Reshaping a minibinder against a Gaiella helix-turn-helix regulator

A surface that mixes greasy side chains with charged ones poses a double problem: a binder must shield the former from water without leaving the latter buried and unpaired. The target here, a helix-turn-helix transcriptional regulator from Gaiella sp. (possibly a single domain of it), offered such a surface to a 94-residue minibinder.

Target sequence: MTSLLAEILEGEPLTERETEILEGVAEGETAVQTGRRLYLSSETVKGYRKRVIAKLGARNAPHAVAVAIRRGLLPLSPSGMHRPIPVQIRAHAGRAERSR

Starting binder: SSISPKELVEALLEAVDKRDYESLSPEARKQVNSAVEAIEKAPEKDPEAVLWRVFDMFVANFVPDDDDDDDDNPSGQRLVVAFRQAVEAYKKSQ

Co-folded model of the target and the binder:
Amino acid sequence: MTSLLAEILEGEPLTERETEILEGVAEGETAVQTGRRLYLSSETVKGYRKRVIAKLGARNAPHAVAVAIRRGLLPLSPSGMHRPIPVQIRAHAGRAERSR
Amino acid sequence: SSISPKELVEALLEAVDKRDYESLSPEARKQVNSAVEAIEKAPEKDPEAVLWRVFDMFVANFVPDDDDDDDDNPSGQRLVVAFRQAVEAYKKSQ
């Protein structure tokens, strides 16, 4: 089923709604969390995710984020609210954050 | 203030649930470990391209090709967040 969607949709541009859905994936949101933010059911969010995956020719939602960023369809830092990577990427925690 | 490809690999490994890593076949574990060694040994001229290749390999090994319910894949969620933050940090350091 998913491979048939890809045959039909691959290469089509993301809609504004689909971009909003993919931004939720990029933030680590569950489908429920994205649905709360966008006023959609989690099942509707999952449907949008399948379309985005198909349009981008990706294997899954995390892969779709990487493809979208690579193609310039999704900004790296849409709001600047992210914590510096050092907490999750240990080597940077104490160095990159030093005020300079 | 820059992140190296080795540091990215370490962050991605840390984002992956240990049980998911331990459930990999010996061949898949060897593939992951070989990718780490290759990055450390002979970095590409384009380190950003290395980051993308490493992420694709992690997704292929740790995120199932299953669109039924991705909310039950915390490794995939953590990988995306770690990857996005790492690429952002790398680009800011350039």

The binder met the target mainly through its helices 4 and 5 and the aspartate-rich loop between them. Every structure and binding outcome below was computed, and none was measured. Each variant was made from, and compared with, the best design so far. Substitutions always belong to the binder, and target residues are identified as such.

1. Ala11 to Glu in helix 1, with Val87 to Arg in helix 5, was predicted to bind worse. Ala11 had grazed target Ile89, and Val87 had rested against target Leu76. Both substitutions put a charge near a hydrophobic partner, a plausible cost, but the model could not place the variant reliably enough to show new contacts. The starting design was kept.

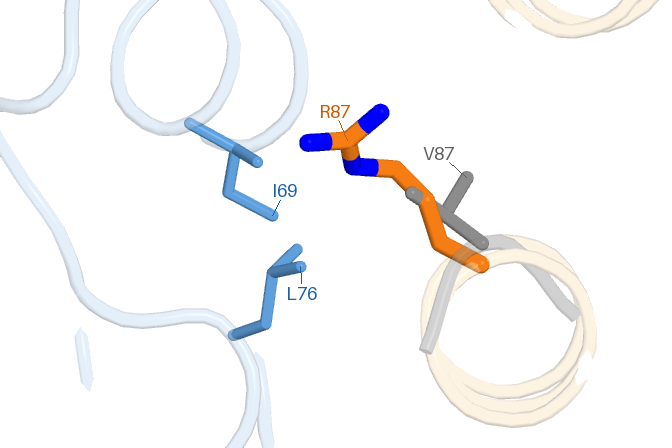
Val87 to Arg near target Ile69 and Leu76, overlaid on the earlier pose, with the old side chain gray, the new one orange and target residues blue. The close-ups each come from a single predicted structure, whose polar contacts are dashed; the description keeps to bonds found in a majority of the models.

2. Asp71 to Ala in the loop and Gln85 to Lys in helix 5 were predicted to be tolerated, without gain. Asp71 had touched target Thr30 and Ala31, hydrogen-bonded to the latter's backbone and formed a salt bridge with target Arg49. Gln85 had touched target Ile85. Neither replacement held a lasting contact, suggesting that these interactions were dispensable. The starting design remained in place.

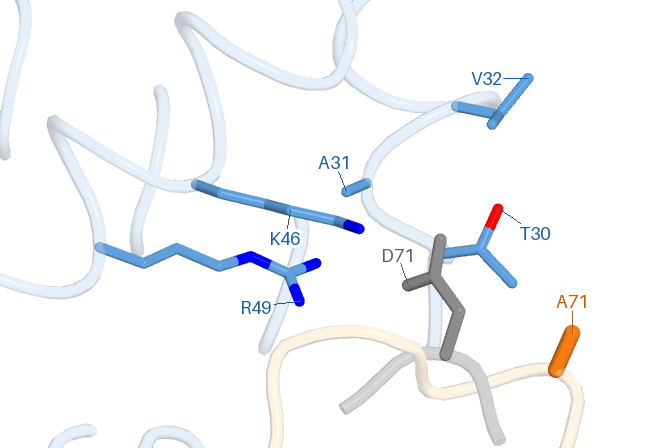
Asp71 to Ala, with target Thr30, Ala31 and Arg49.

3. With Arg84 to Tyr and Glu88 to Lys, both in helix 5, the design was predicted to bind more tightly. Arg84 had paired with target Glu27 while lying against target Ala26, Leu76 and Pro78. Tyr84 covered target Ala26, Glu27, Ile69 and Leu76, and kept a hydrogen bond to the backbone of target Pro75. Position 88 gave up a hydrogen bond to target Ser77, and as lysine took over the Glu27 salt bridge and touched Leu76. The pair seemed to divide the labor, with a ring for the nonpolar surface and a flexible cation for the acid. Both were carried forward.

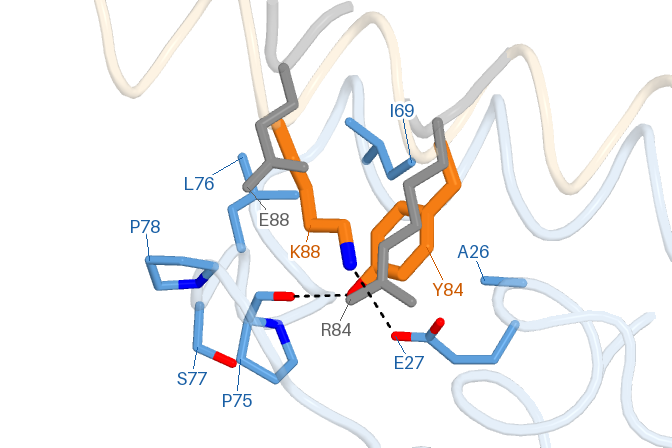
Arg84 to Tyr and Glu88 to Lys, with target Ala26, Glu27, Ile69, Pro75 and Leu76.

4. Ser2 to Thr near the N-terminus, with Val59 to Gly in helix 4, made binding far less likely, by the model. Ser2 had no regular partner, and Val59 had only brushed target Arg59, Asn60, Pro62 and His63. No dependable complex emerged. Glycine removes the side chain and tends to destabilize helices, making it the likelier cause. The variant was dropped.

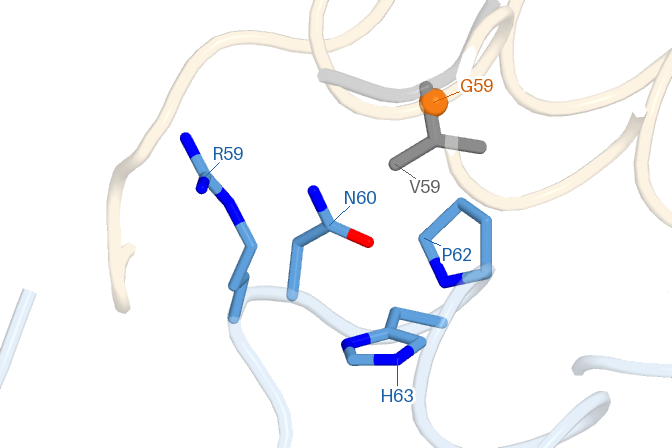
Val59 to Gly, with target Arg59, Asn60, Pro62 and His63.

5. Val59 to Ile, with Asp70 to Met in the loop, was predicted to bind about as well as before. The larger Ile59 reached target Pro62, as did Met70, which gave up the aspartate's salt bridge to target Arg49. Binder Asp69 meanwhile paired with target Lys46. These gains and losses may have balanced, and neither substitution was retained.

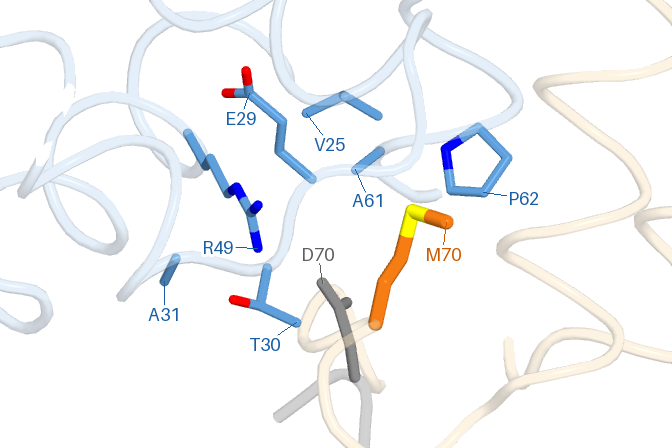
Asp70 to Met, with target Arg49 and Pro62.

6. Val63 to Ile in the loop and Tyr84 to Leu were predicted to be severely damaging. Val63 had sat against target Asn60 and Pro62, and the variant had no trustworthy pose. Leucine can reproduce neither tyrosine's broad ring nor its hydroxyl, so it probably served the surface around target Ile69 and Pro75 poorly, although crowding by Ile63 could also have contributed. Tyr84 and Val63 stayed.

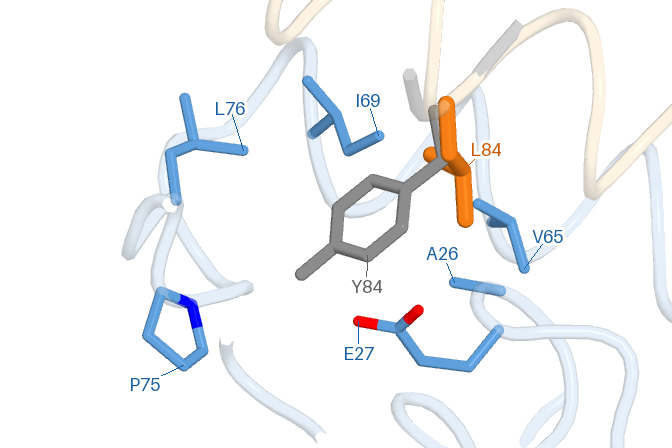
Tyr84 to Leu, overlaid on the earlier pose, with target Ala26, Glu27, Ile69, Pro75 and Leu76.

7. A variant combining Glu7 to Leu and Glu14 to Met in helix 1, Asp66 to Glu in the loop and Ala82 to Val in helix 5 was predicted to bind more weakly. Met14 found target Ile89, where Glu14 had skimmed target His92. Glu66 turned a faint contact with target Arg59 into a hydrogen bond between backbones. Positions 7 and 82 stayed clear of the target. The contacts did not explain the decline, and the variant was discarded.

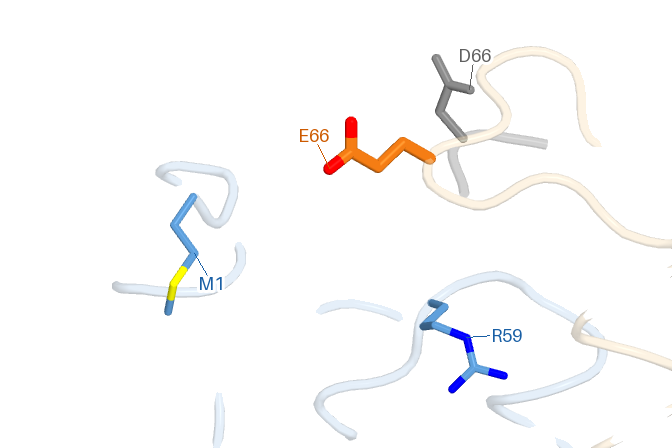
Asp66 to Glu, with target Met1 and Arg59.

8. The model rated Ser2 to Leu, with Phe55 to Leu in helix 4, less likely to bind. Position 2 still touched nothing. Phe55 had spanned target Pro62 and Ala66, whereas Leu55 reached only Ala66. The binder resettled, gaining contacts along helix 5 but losing the one between its Val63 and target Asn60. Bridging this surface apparently took a ring, and Phe55 was kept.

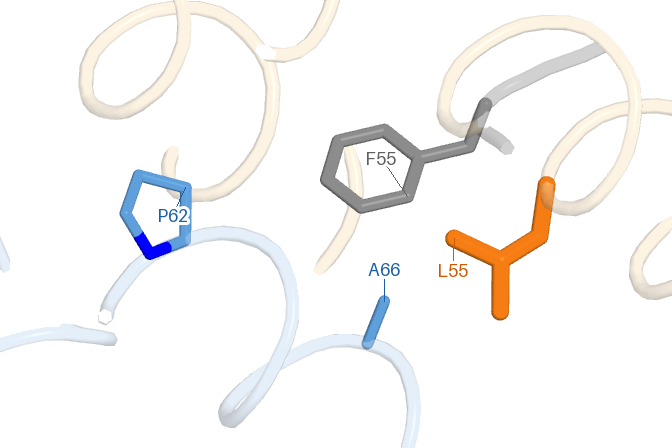
Phe55 to Leu, with target Pro62 and Ala66.

9. Ser2 to Asp, Asp70 to Gln, Asp71 to His and Lys88 to Phe together were predicted to bind much worse. The model found no convincing arrangement. Asp71 had by now only a marginal contact with target Thr30, but the charges pairing Asp70 with target Arg49 and Lys88 with target Glu27 were both removed. Since variant 5 had tolerated losing Asp70, suspicion fell more on position 88. Nothing was carried forward.

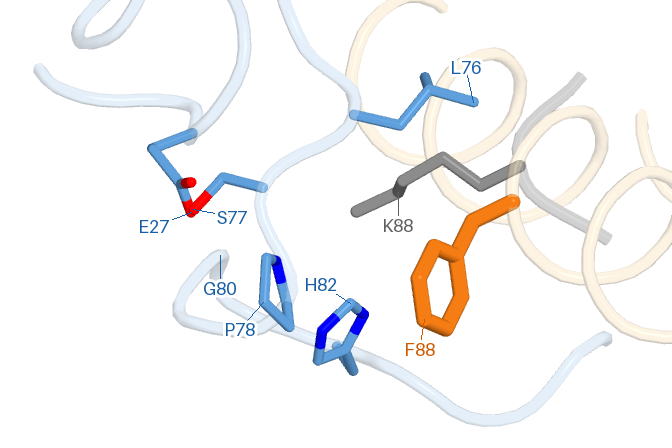
Lys88 to Phe, with target Glu27, Leu76 and Ser77.

10. Asp56 to Glu in helix 4 and Asp68 to Glu in the loop left predicted binding essentially unchanged. Each acid kept its charge and grew by a methylene. Glu56 lay against target His63 instead of pairing with target Arg70, and Glu68 lost the aspartate's salt bridge to target Lys50, while binder Asp71 regained target Ala31. Neither bridge appeared essential. The best design so far stood.

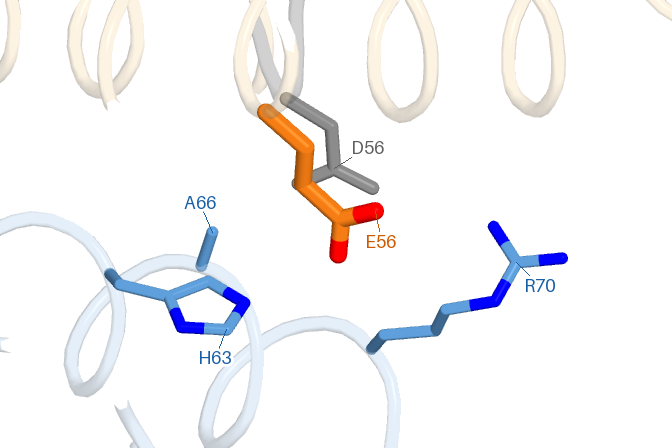
Asp56 to Glu, with target His63, Ala66 and Arg70.

11. Asp56 to Ser, paired with Val87 to Phe, was predicted to be damaging. Ser56 could not form the salt bridge to target Arg70 and merely approached target His63. Phe87 added target Ile69 to the valine's contact with target Leu76, but binder Trp52 lost its own hold on Ile69. The new ring may have displaced a useful contact. Both substitutions were rejected.

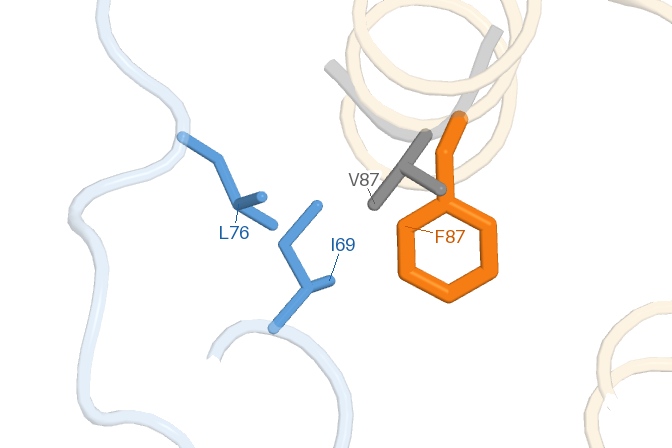
Val87 to Phe, with target Ile69 and Leu76.

12. Predicted binding fell sharply with Ala82 to Glu and Lys88 to Pro, and no reliable complex was obtained. Ala82 had made no lasting target contact. Proline could not replace the lysine's charge beside target Glu27, and, lacking a backbone NH, it may also have distorted helix 5. The previous residues were kept.

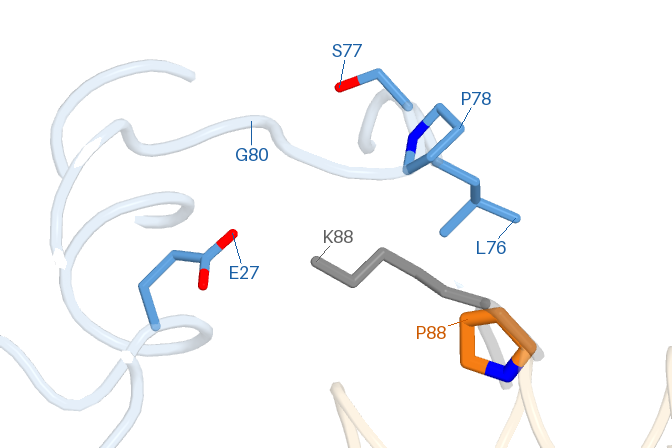
Lys88 to Pro, overlaid on the earlier pose, with target Glu27 and Leu76.

13. Ser2 to Gln, Ala11 to Ile, and Trp52 to Asp and Val59 to Asp in helix 4 gave a design predicted to bind more weakly. Gln2 made no contact, and Ile11 lost the alanine's contact with target Ile89. Trp52 had covered target Ala66, Ile69 and Arg70, while Asp52 only paired with Arg70. Asp59 formed a salt bridge with target Arg59 and a hydrogen bond with target His63. Exposed ion pairs compete with water, and probably did not repay the lost nonpolar burial. The variant was set aside.

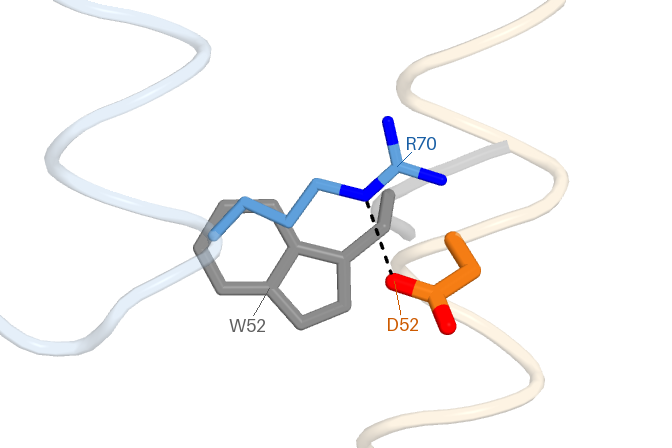
Trp52 to Asp beside target Arg70, with the old binder overlaid on the new pose.

14. Phe55 to Tyr, together with Gln77 to Asn, Val81 to Ala and Lys91 to Arg in helix 5, was predicted to be advantageous. Tyr55 preserved the ring's contacts with target Pro62 and Ala66 and added a hydrogen bond to the Pro62 backbone. Asn77 and Ala81 settled against target Gly28 and Glu27, respectively, which their larger predecessors had only grazed. Arg91 stayed on target Leu76. Binder Val59 also reached Pro62, and binder Gln85 hydrogen-bonded to Glu27. Smaller side chains may have let helix 5 sit closer, though no substitution could be credited alone. This became the best design so far.

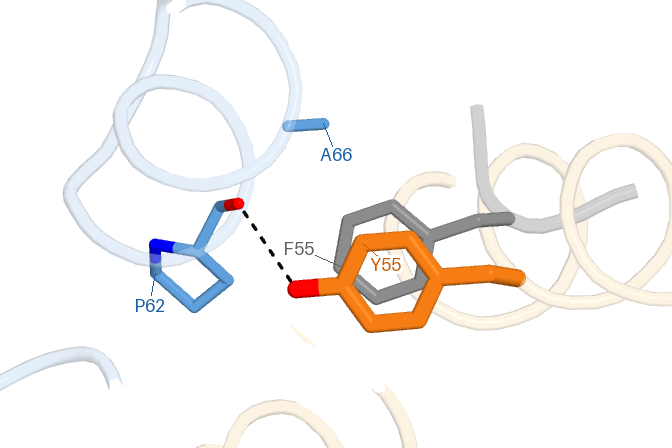
Phe55 to Tyr, with target Pro62 and Ala66.

15. Tyr55 to Asn with Gln85 to Asn was far less likely to bind, by the model. Asn55 lost both the nonpolar contact and the hydrogen bond with target Pro62, and scarcely reached target Ala66. Asn85 traded the hydrogen bond to target Glu27 for contact with target Ile85, and binder Asp66 lost its backbone bond to target Arg59. As in variant 8, removing the ring at 55 accompanied a decline. Neither was adopted.

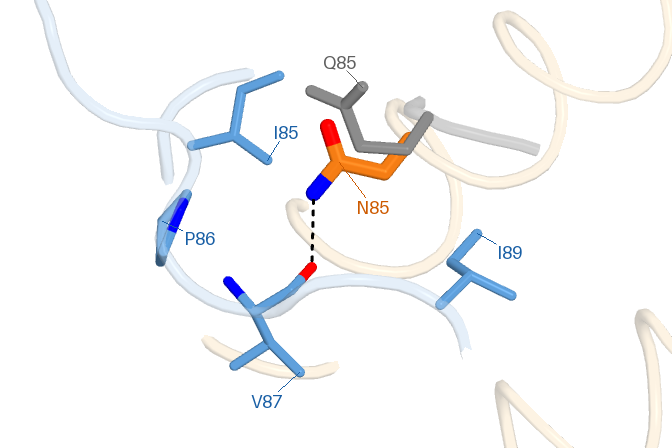
Gln85 to Asn near target Ile85 and Ile89, with the old binder overlaid on the new pose.

16. Asp56 to Asn, Val59 to Ile, Ala81 to Phe and Gln85 to Asn were predicted to be tolerated, with no real change. Ile59 and Phe81 maintained the contacts with target Pro62 and Glu27, so smallness at 81 was apparently not required. Asn56 lost the salt bridge to target Arg70, and Asn85 the hydrogen bond to Glu27. Tolerance of Asn85 here pointed to Asn55 as the main problem in variant 15. The best design so far was unchanged.

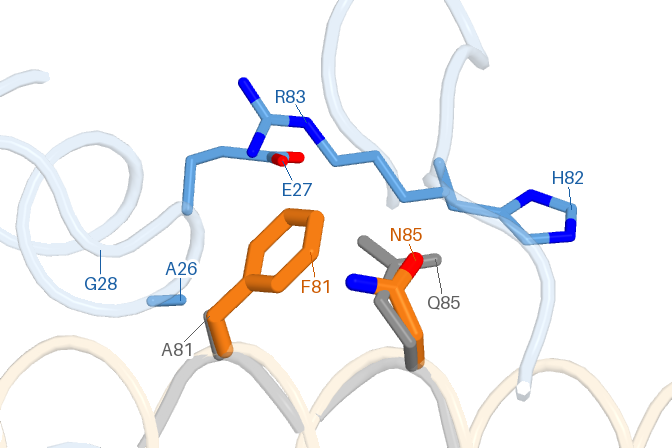
Ala81 to Phe and Gln85 to Asn near target Ala26, Glu27 and Gly28, with the old binder overlaid on the new pose.

17. The loop substitutions Pro64 to Ile and Asp67 to Pro were predicted to weaken binding. Ile64 lay on target Pro62, where the proline had skimmed target Asn60, and the formerly uninvolved position 67 edged toward target Lys46 and Lys50. Binder Asp71 gained a hold on target Ala31, but Val63 left target Asn60 and Pro62, and Asp66 lost its backbone bond to target Arg59. Moving a rigid proline probably reshaped the loop unfavorably. The earlier loop was retained.

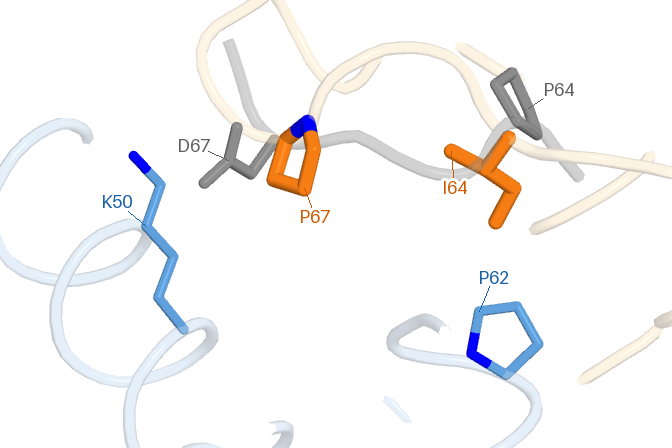
Pro64 to Ile and Asp67 to Pro near target Lys50 and Pro62, with the old binder overlaid on the new pose.

18. Asp56 to Glu and Met57 to Val, both in helix 4, were predicted to improve binding. Glu56 kept the salt bridge to target Arg70, and position 57 had no regular target contact before or after, so the contacts did not account for the gain. Glutamate generally suits helices better than aspartate, but Glu56 had brought no benefit in variant 10, in a different background. Both were carried forward.

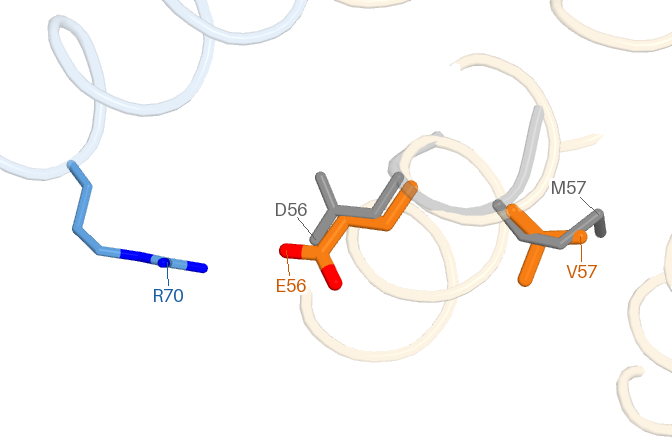
Asp56 to Glu and Met57 to Val near target Arg70, with the old binder overlaid on the new pose.

Variant 18 was the best design overall, with a confidently modelled interface, and was predicted to bind far better than the start. It carried Tyr55, Glu56, Val57, Asn77, Ala81, Tyr84, Lys88 and Arg91.

Final binder: SSISPKELVEALLEAVDKRDYESLSPEARKQVNSAVEAIEKAPEKDPEAVLWRVYEVFVANFVPDDDDDDDDNPSGNRLVAAFYQAVKAYRKSQ

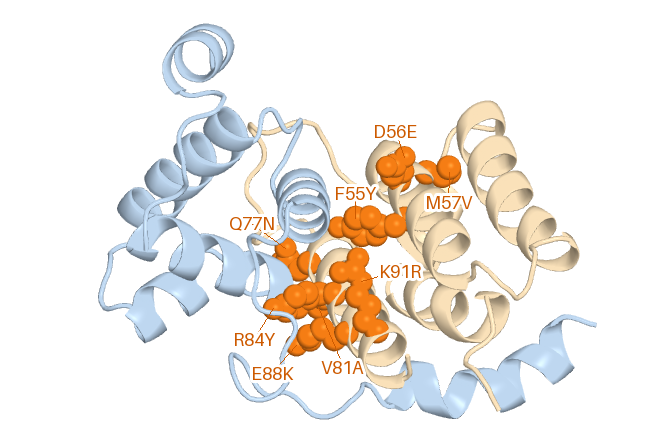
The whole final complex, with the target pale blue, the binder pale orange and the side chains that differ from the start as orange spheres.

For this target, the predictions favored aromatic coverage of the surface formed by its Pro62, Ala66, Ile69 and Leu76. Binder Trp52, Tyr55, Phe83 and Tyr84 supplied it, with the tyrosines also hydrogen-bonding to the target backbone at Pro62 and Pro75. Around target Pro62, the favored side chains were aliphatic: valine or isoleucine at binder position 59, and valine at 63 and 80. At the rim, the model preferred lysine at binder position 88 facing target Glu27. Glutamate at 56 faced target Arg70 in the best design, although that bridge, like several made by the loop, appeared dispensable.

The predictions disfavored variants that replaced the rings at binder positions 52, 55 or 84 with smaller side chains, removed Lys88, put glycine or proline into the binding helices, gave position 87 a charged or bulky side chain, or moved the loop's proline. Because substitutions always came in groups, each of these preferences remains an inference.